Interviewer: A tyrosine sits at the end of a helix in our target, a DUF4351 domain-containing protein from Cyanophyceae. The binder is an 83-residue minibinder.

The target sequence is: MNIAPSERPRVKSECLRLLATLRLDPARMKMISGFVDTYLKLNAAEQEIFKTEIAKFEPVKQEVVMKIVTSWQLEGKQEIIIRQLNRKVGAIAPELQEQILQLPNTQLEDLGEALLDFNSQEDLVNWLQGV

The starting binder is: DDEALAEFLEKVLELLGKVPGFSPKELKGLKKALNYMVEQFDKLLESGDPDDEALEKIIAEADAIYKKNYKEAEKEEKEEKKQ

Here is the predicted structure of the unmutated complex.
Amino acid sequence: MNIAPSERPRVKSECLRLLATLRLDPARMKMISGFVDTYLKLNAAEQEIFKTEIAKFEPVKQEVVMKIVTSWQLEGKQEIIIRQLNRKVGAIAPELQEQILQLPNTQLEDLGEALLDFNSQEDLVNWLQGV
Amino acid sequence: DDEALAEFLEKVLELLGKVPGFSPKELKGLKKALNYMVEQFDKLLESGDPDDEALEKIIAEADAIYKKNYKEAEKEEKEEKKQ
């Protein structure tokens, strides 16, 4: 039997596995997977079980699901960094926010460290010009 | 295509019903929210490539539908028990 009623990470992984079989367009995949993520938030211990279940998937399905999971991680990181920037330098112009959302993961992490030393939005602009 | 998506949505709701804390009334609200989300997404697709802001707005509206339905279900249960 594949799913016990009380196992949140196993239910989440099974939902994503089924979603991967549909071969939906990327935007629909993001919307429906986001719905699942909204209602099945996992703690750290549950997240480890979730990763273990994903590792058991067929390689193609595993790749699809891991892209979804990686996207969630990037979005969470973006959200935190933008909140921190708003506190350090005030409201960020929409153009600058869009540039931040386009940064690859490693540059986003570098920004997270650099922003600790920012005193103004000009510092952000100068930093973004150097990437 | 549409038939496979509908079957998938019913299976997701069935699996969610196995999670502690999801009552039948909660699952009814989730079904309404999910159907709304899919319907709005199909409309958005007709206008081209959806952006992230539009998708997040649809999700937020679907969550509001879920929360409204959940509050109504709680109200119904309390009234039934007091009669």

What kind of evidence do we have?

Designer: All the structures and binding outcomes here are computed, not measured. Each mutant is built on the best design so far, the working design, and compared with it.

Interviewer: Suppose K11F/L16E/M37Y/L55E were introduced into the binder. What would happen?

Designer: Binding would probably weaken. Neither the start nor this mutant settles into a reliable pose, so contacts can't explain why. We keep the start.

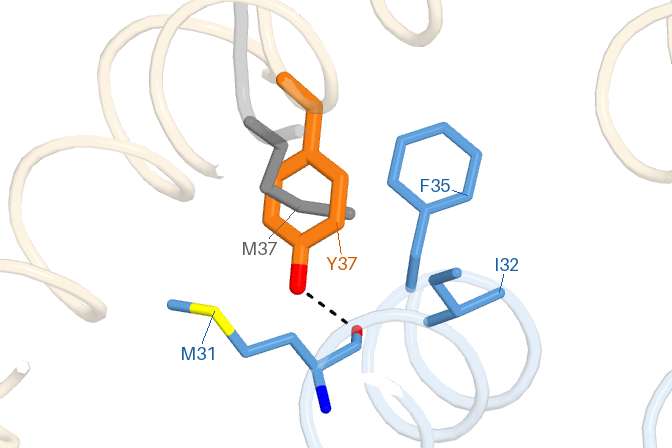
M37Y near target M31, I32 and F35, with the old side chain gray, the new one orange and target residues blue. Here and below, any dashes link polar atoms that lie close in one sampled model; a bond that most other predictions lack is treated as absent in the text.

Interviewer: Does I59L, in the third helix, strengthen or weaken the complex?

Designer: It's predicted to do neither. The edit only moves a branch in a hydrophobic side chain, and the pose stays uncertain. We leave it out.

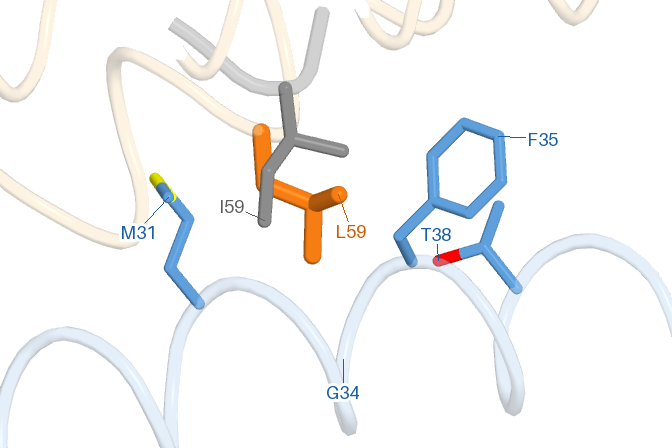
I59L near target M31, F35 and T38.

Interviewer: Is it true that Y66F would leave binding unaffected?

Designer: Yes, essentially, in the prediction. Removing this third-helix hydroxyl still gives no trustworthy pose, so the start remains our working design.

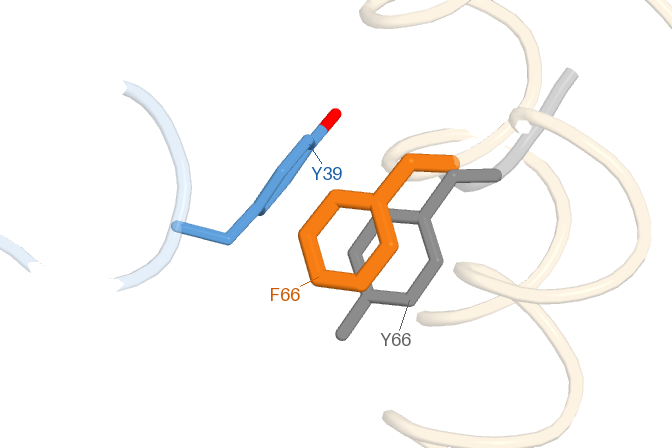
Y66F beside target Y39.

Interviewer: Is binding gained or reduced with V38M?

Designer: Gained, by prediction. A credible pose emerges, with this second-helix methionine against target I32. Its longer, flexible side chain may reach a hydrophobic surface that valine cannot. This becomes the working design.

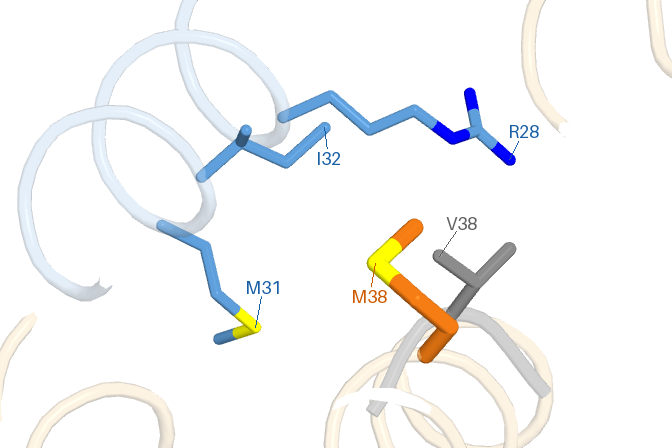
V38M with target R28, M31 and I32.

Interviewer: Suppose we introduce F22D. What happens?

Designer: Binding would likely weaken sharply. This loop phenylalanine only grazes target Y39, yet with aspartate the pose becomes unreliable. A charge may be unwelcome there, or the ring may support the binder's loop. F22 stays.

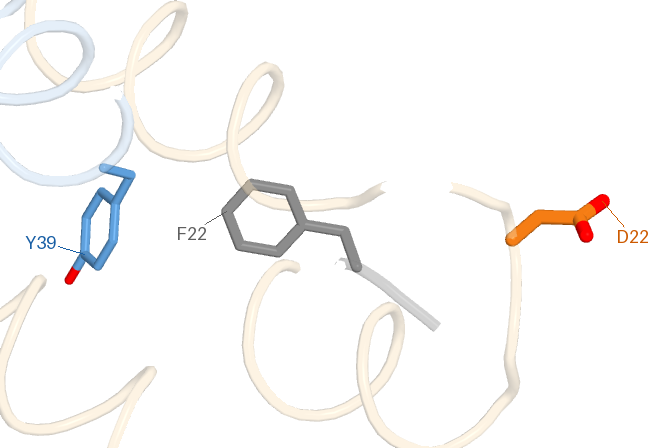
F22D near target Y39, with the mutant laid onto the earlier design's pose.

Interviewer: Does L30M strengthen or weaken the complex?

Designer: Neither, as modelled. The second-helix leucine rests against target F35 and Y39, while methionine keeps only Y39. Either hydrophobic side chain seems adequate, and the working design is unchanged.

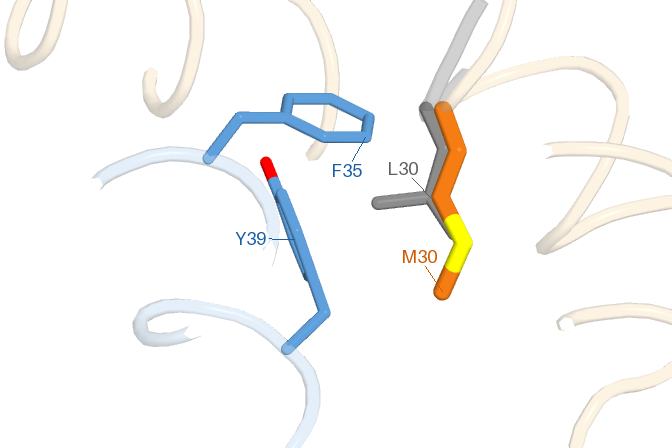
L30M with target F35 and Y39.

Interviewer: Would K11E/A33H/F41L/A64K leave binding unaffected?

Designer: No, predicted binding drops steeply, and no dependable pose survives. Beforehand, binder K11 lies against target L18, A33 brushes target F35, and F41 covers target A27, R28 and M31. Binder A64 has no lasting contact. Shrinking F41 could be costly, but no edit is isolated. We discard the set.

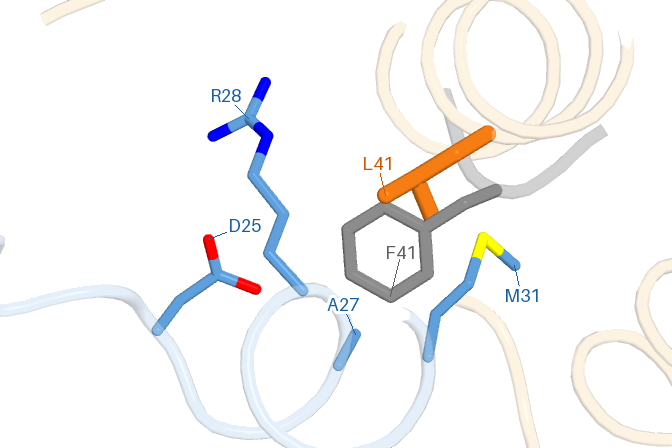
F41L with target A27, R28 and M31.

Interviewer: Is binding gained or reduced with L55W?

Designer: Greatly reduced, in the model. This third-helix leucine sits against target M31, and with tryptophan the pose is lost. The double ring is probably too bulky, so leucine stays.

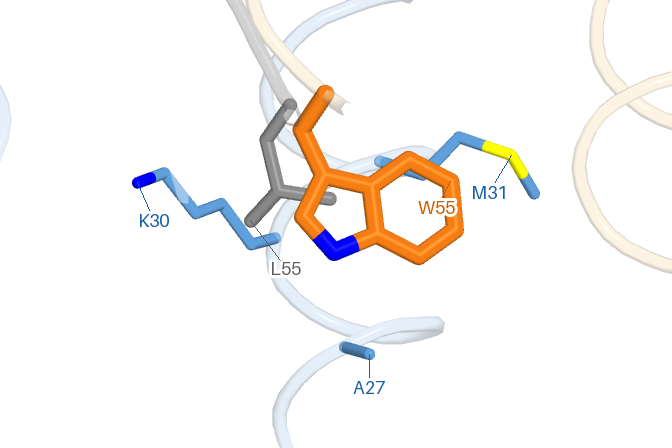
L55W with target A27, K30 and M31.

Interviewer: Suppose L16F goes into the first helix. What then?

Designer: Binding would likely improve a great deal. Leucine touches target L40, whereas phenylalanine also reaches target C15 and Y39, apparently filling a broad hydrophobic patch. Elsewhere, binder V19 picks up target R8, and binder M38 gains target M31. We carry this forward.

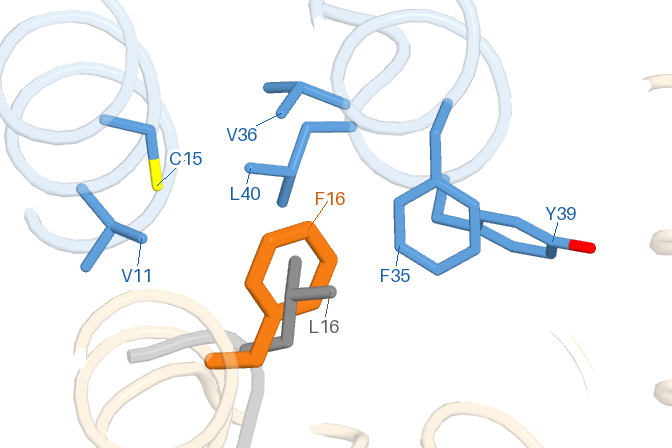
L16F with target C15, Y39 and L40 among the surrounding residues.

Interviewer: Does Y66G strengthen or weaken the complex?

Designer: It's predicted to weaken it severely. The tyrosine leans on target Y39, which glycine hardly reaches. Binder A33 and A62 gain contact with target F35, evidently too little to compensate. Glycine removes the ring's packing and may loosen the helix. We keep Y66.

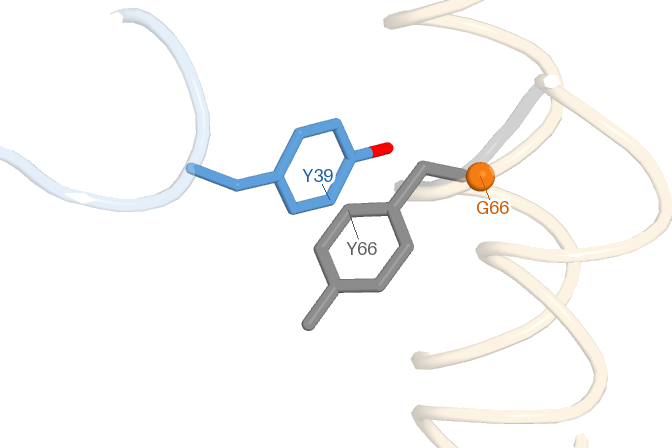
Y66G beside target Y39.

Interviewer: Is it true that F8L/L30M/A33H/K81A would leave binding unaffected?

Designer: No, binding is expected to rise. Alanine 33 only skims target F35 and Y39, but histidine lies against both and hydrogen-bonds to Y39. In the first helix, leucine 8 keeps target L18, L19 and L22 while giving up I32. Methionine 30 retains target F35 and Y39, and position 81 has no stable contact either way.

Binder L9 now meets target I32, and binder F16 adds target F35 and V36. Binder V19, M37 and D52 lose target R8, I32 and K30, respectively. The histidine is a tempting explanation, but it also appeared in a failed set and is never isolated. All four edits enter the working design.

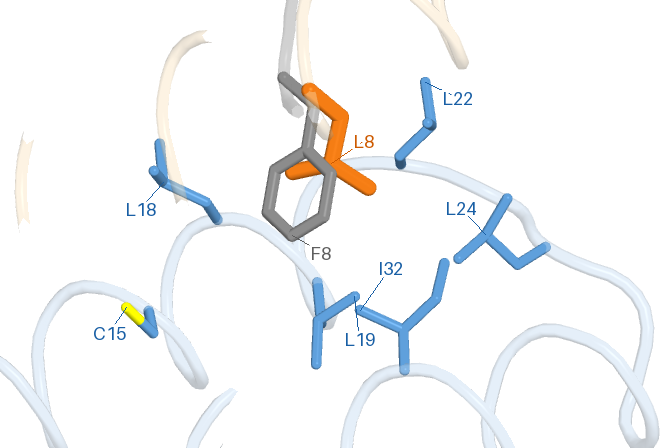
F8L with target L18, L19, L22 and I32.

Interviewer: Is binding gained or reduced with K67S?

Designer: Neither; the prediction is about level. The third-helix lysine touches target T38, and serine touches target Y39 instead. The positive charge seems dispensable, but with no gain we keep K67.

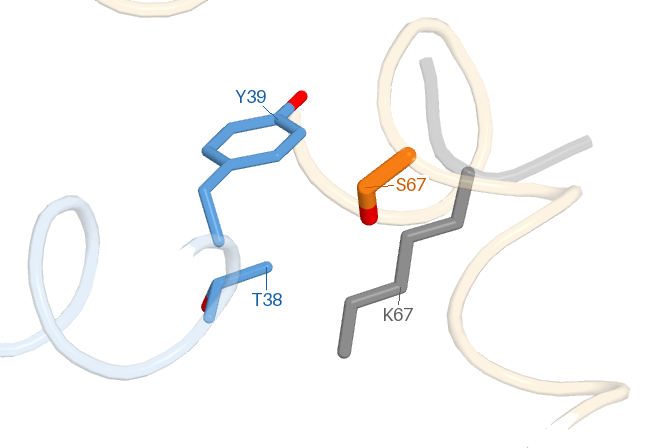
K67S with target T38 and Y39.

Interviewer: Suppose we make V12I/M30P/M38L/Y70F. What would happen?

Designer: Binding would probably fall a long way. Isoleucine 12 adds target V36 to C15, and proline 30 keeps target F35 and Y39. But leucine 38 lets go of target R28 and M31, and phenylalanine 70 leaves target Y39. Binder F16 also loses target V36, and binder F22 loses target L40. Proline may distort the second helix too, though the causes can't be separated. None is kept.

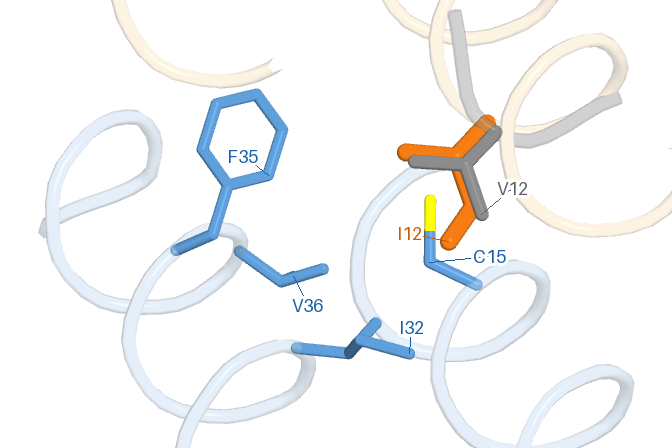
V12I with target C15 and V36.

Interviewer: Does L55V strengthen or weaken the complex?

Designer: Neither, computationally. Valine holds target A27 and M31 but drops K30, and binder M38 loses target R28. Given the tryptophan result, this spot seems to tolerate shrinking better than enlarging. We stay with leucine.

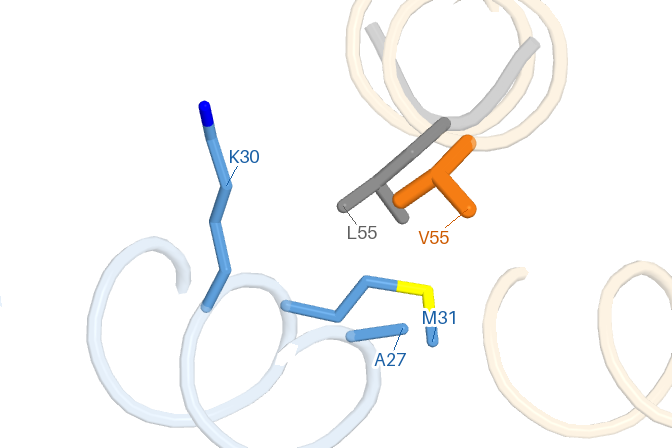
L55V with target A27, K30 and M31.

Interviewer: Would M38Y leave binding unaffected?

Designer: No, the model shows a large drop. Methionine lies along target R28 and M31, while tyrosine scarcely meets M31. Binder L55 also loses target K30 and M31. Since valine did worse too, the position appears to need both reach and flexibility. M38 remains.

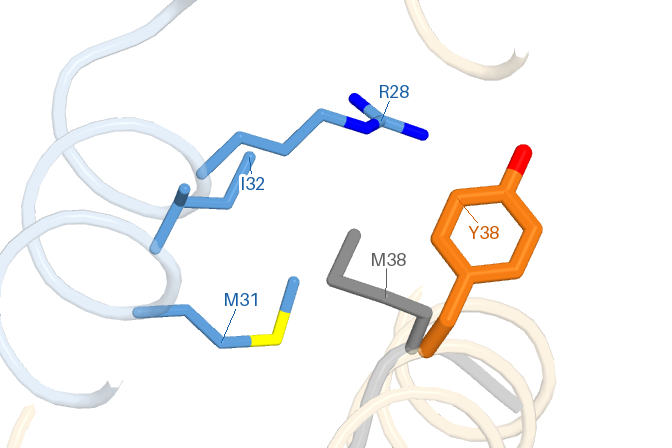
M38Y with target R28, M31 and I32.

Interviewer: Is binding gained or reduced with L8Y/L15F/K18Q/V19I?

Designer: Reduced, the prediction says. Tyrosine 8 keeps target L18, L19 and L22, adding packing and a backbone hydrogen bond at target C15. Phenylalanine 15 keeps target E14 and trades C15 for M1 and L18. Glutamine 18 swaps a faint touch on target E7 for a hydrogen bond to the target's I3 backbone, and isoleucine 19 stays on target V11.

However, binder F16 loses target C15 and F35, and binder K11 loses target L18. The larger side chains may be displacing useful packing. We reject the set.

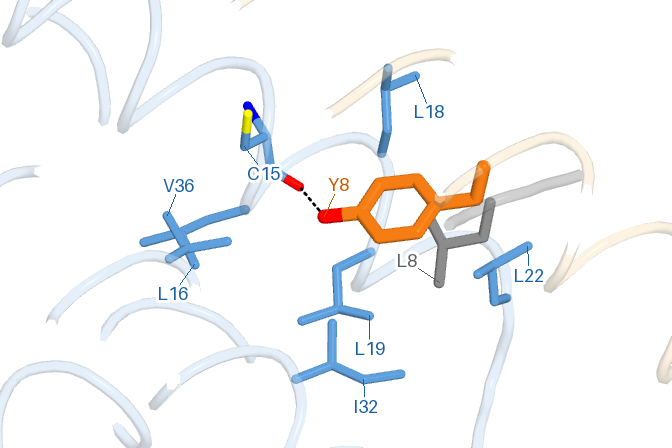
L8Y with target C15, L18, L19 and L22.

Interviewer: Suppose M37Y were introduced alone. What would happen?

Designer: Binding would likely suffer badly. The second-helix methionine spans target M31 and F35, but tyrosine keeps only M31. Binder H33 loses target F35, and binder L55 loses target K30 and M31, suggesting that the rigid ring pushes its neighbours off the surface. Methionine stays.

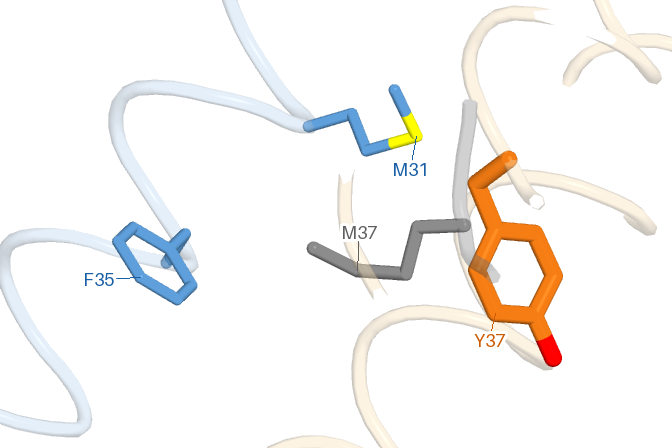
M37Y with target M31 and F35.

Interviewer: Does K67G strengthen or weaken the complex?

Designer: Neither, as predicted. Glycine gives up target T38 and only brushes target Y39, while the backbone of binder Y66 gains a hydrogen bond to Y39. As with serine, the lysine seems little missed. The working design stands.

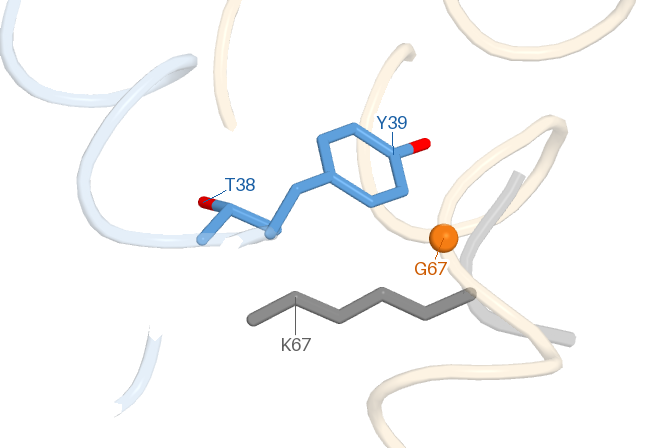
K67G with target T38 and Y39.

Interviewer: Is it true that K18Q alone would leave binding unaffected?

Designer: Yes, essentially no change is expected. Both side chains barely reach target E7 from the first helix, and the earlier hydrogen bond to target I3 is absent. That suggests K18Q wasn't by itself behind the earlier set's decline. We keep lysine.

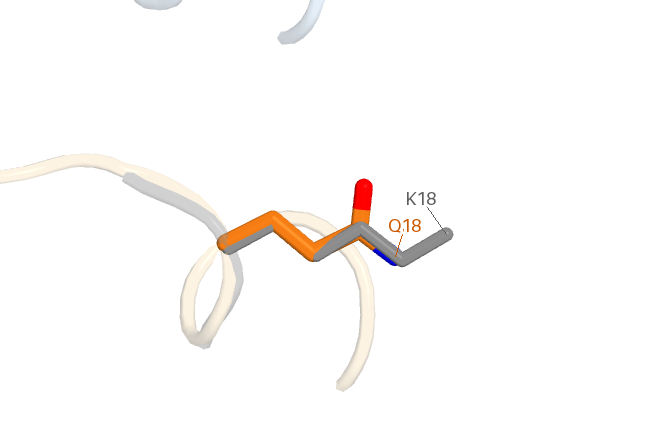
K18Q, with no target residue close enough to be drawn.

Interviewer: Which design comes out best overall?

Designer: The one carrying F8L/L16F/L30M/A33H/V38M/K81A. It has a confidently modelled interface and is predicted to bind far better than the start.

Its sequence is: DDEALAELLEKVLELFGKVPGFSPKELKGMKKHLNYMMEQFDKLLESGDPDDEALEKIIAEADAIYKKNYKEAEKEEKEEAKQ

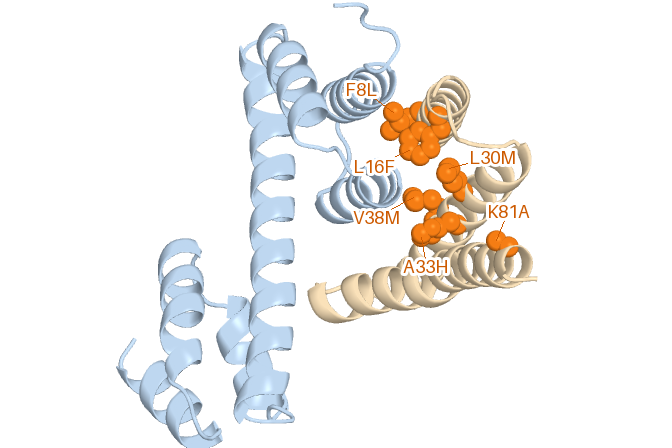
The whole final complex, with the target pale blue, the binder pale orange and side chains that differ from the start as orange spheres.

Interviewer: So what does this target want from a binder?

Designer: The predictions favor well-fitted hydrophobic packing. The clearest single gains are phenylalanine at binder position 16, which ends up against target V11, C15, F35, V36, Y39 and L40, and methionine at 38. Binder M37, M38, F41, L55 and I59 gather around target M31, where 37 and 38 prefer flexible methionines and 55 takes a modest aliphatic side chain.

Binder F22, M30, H33 and Y70 surround target Y39, and binder L8 covers target L18, L19 and L22. Binder D42 and E56 form salt bridges with target R28 and K30, though neither is tested and E56 also lies near the like charge of target E75. Binder positions 18 and 67 look forgiving.

The predictions argue against tyrosine at 37 or 38, tryptophan at 55, aspartate at 22 and glycine at 66. They also caution against adding hydrogen bonds at the expense of the packing around binder F16.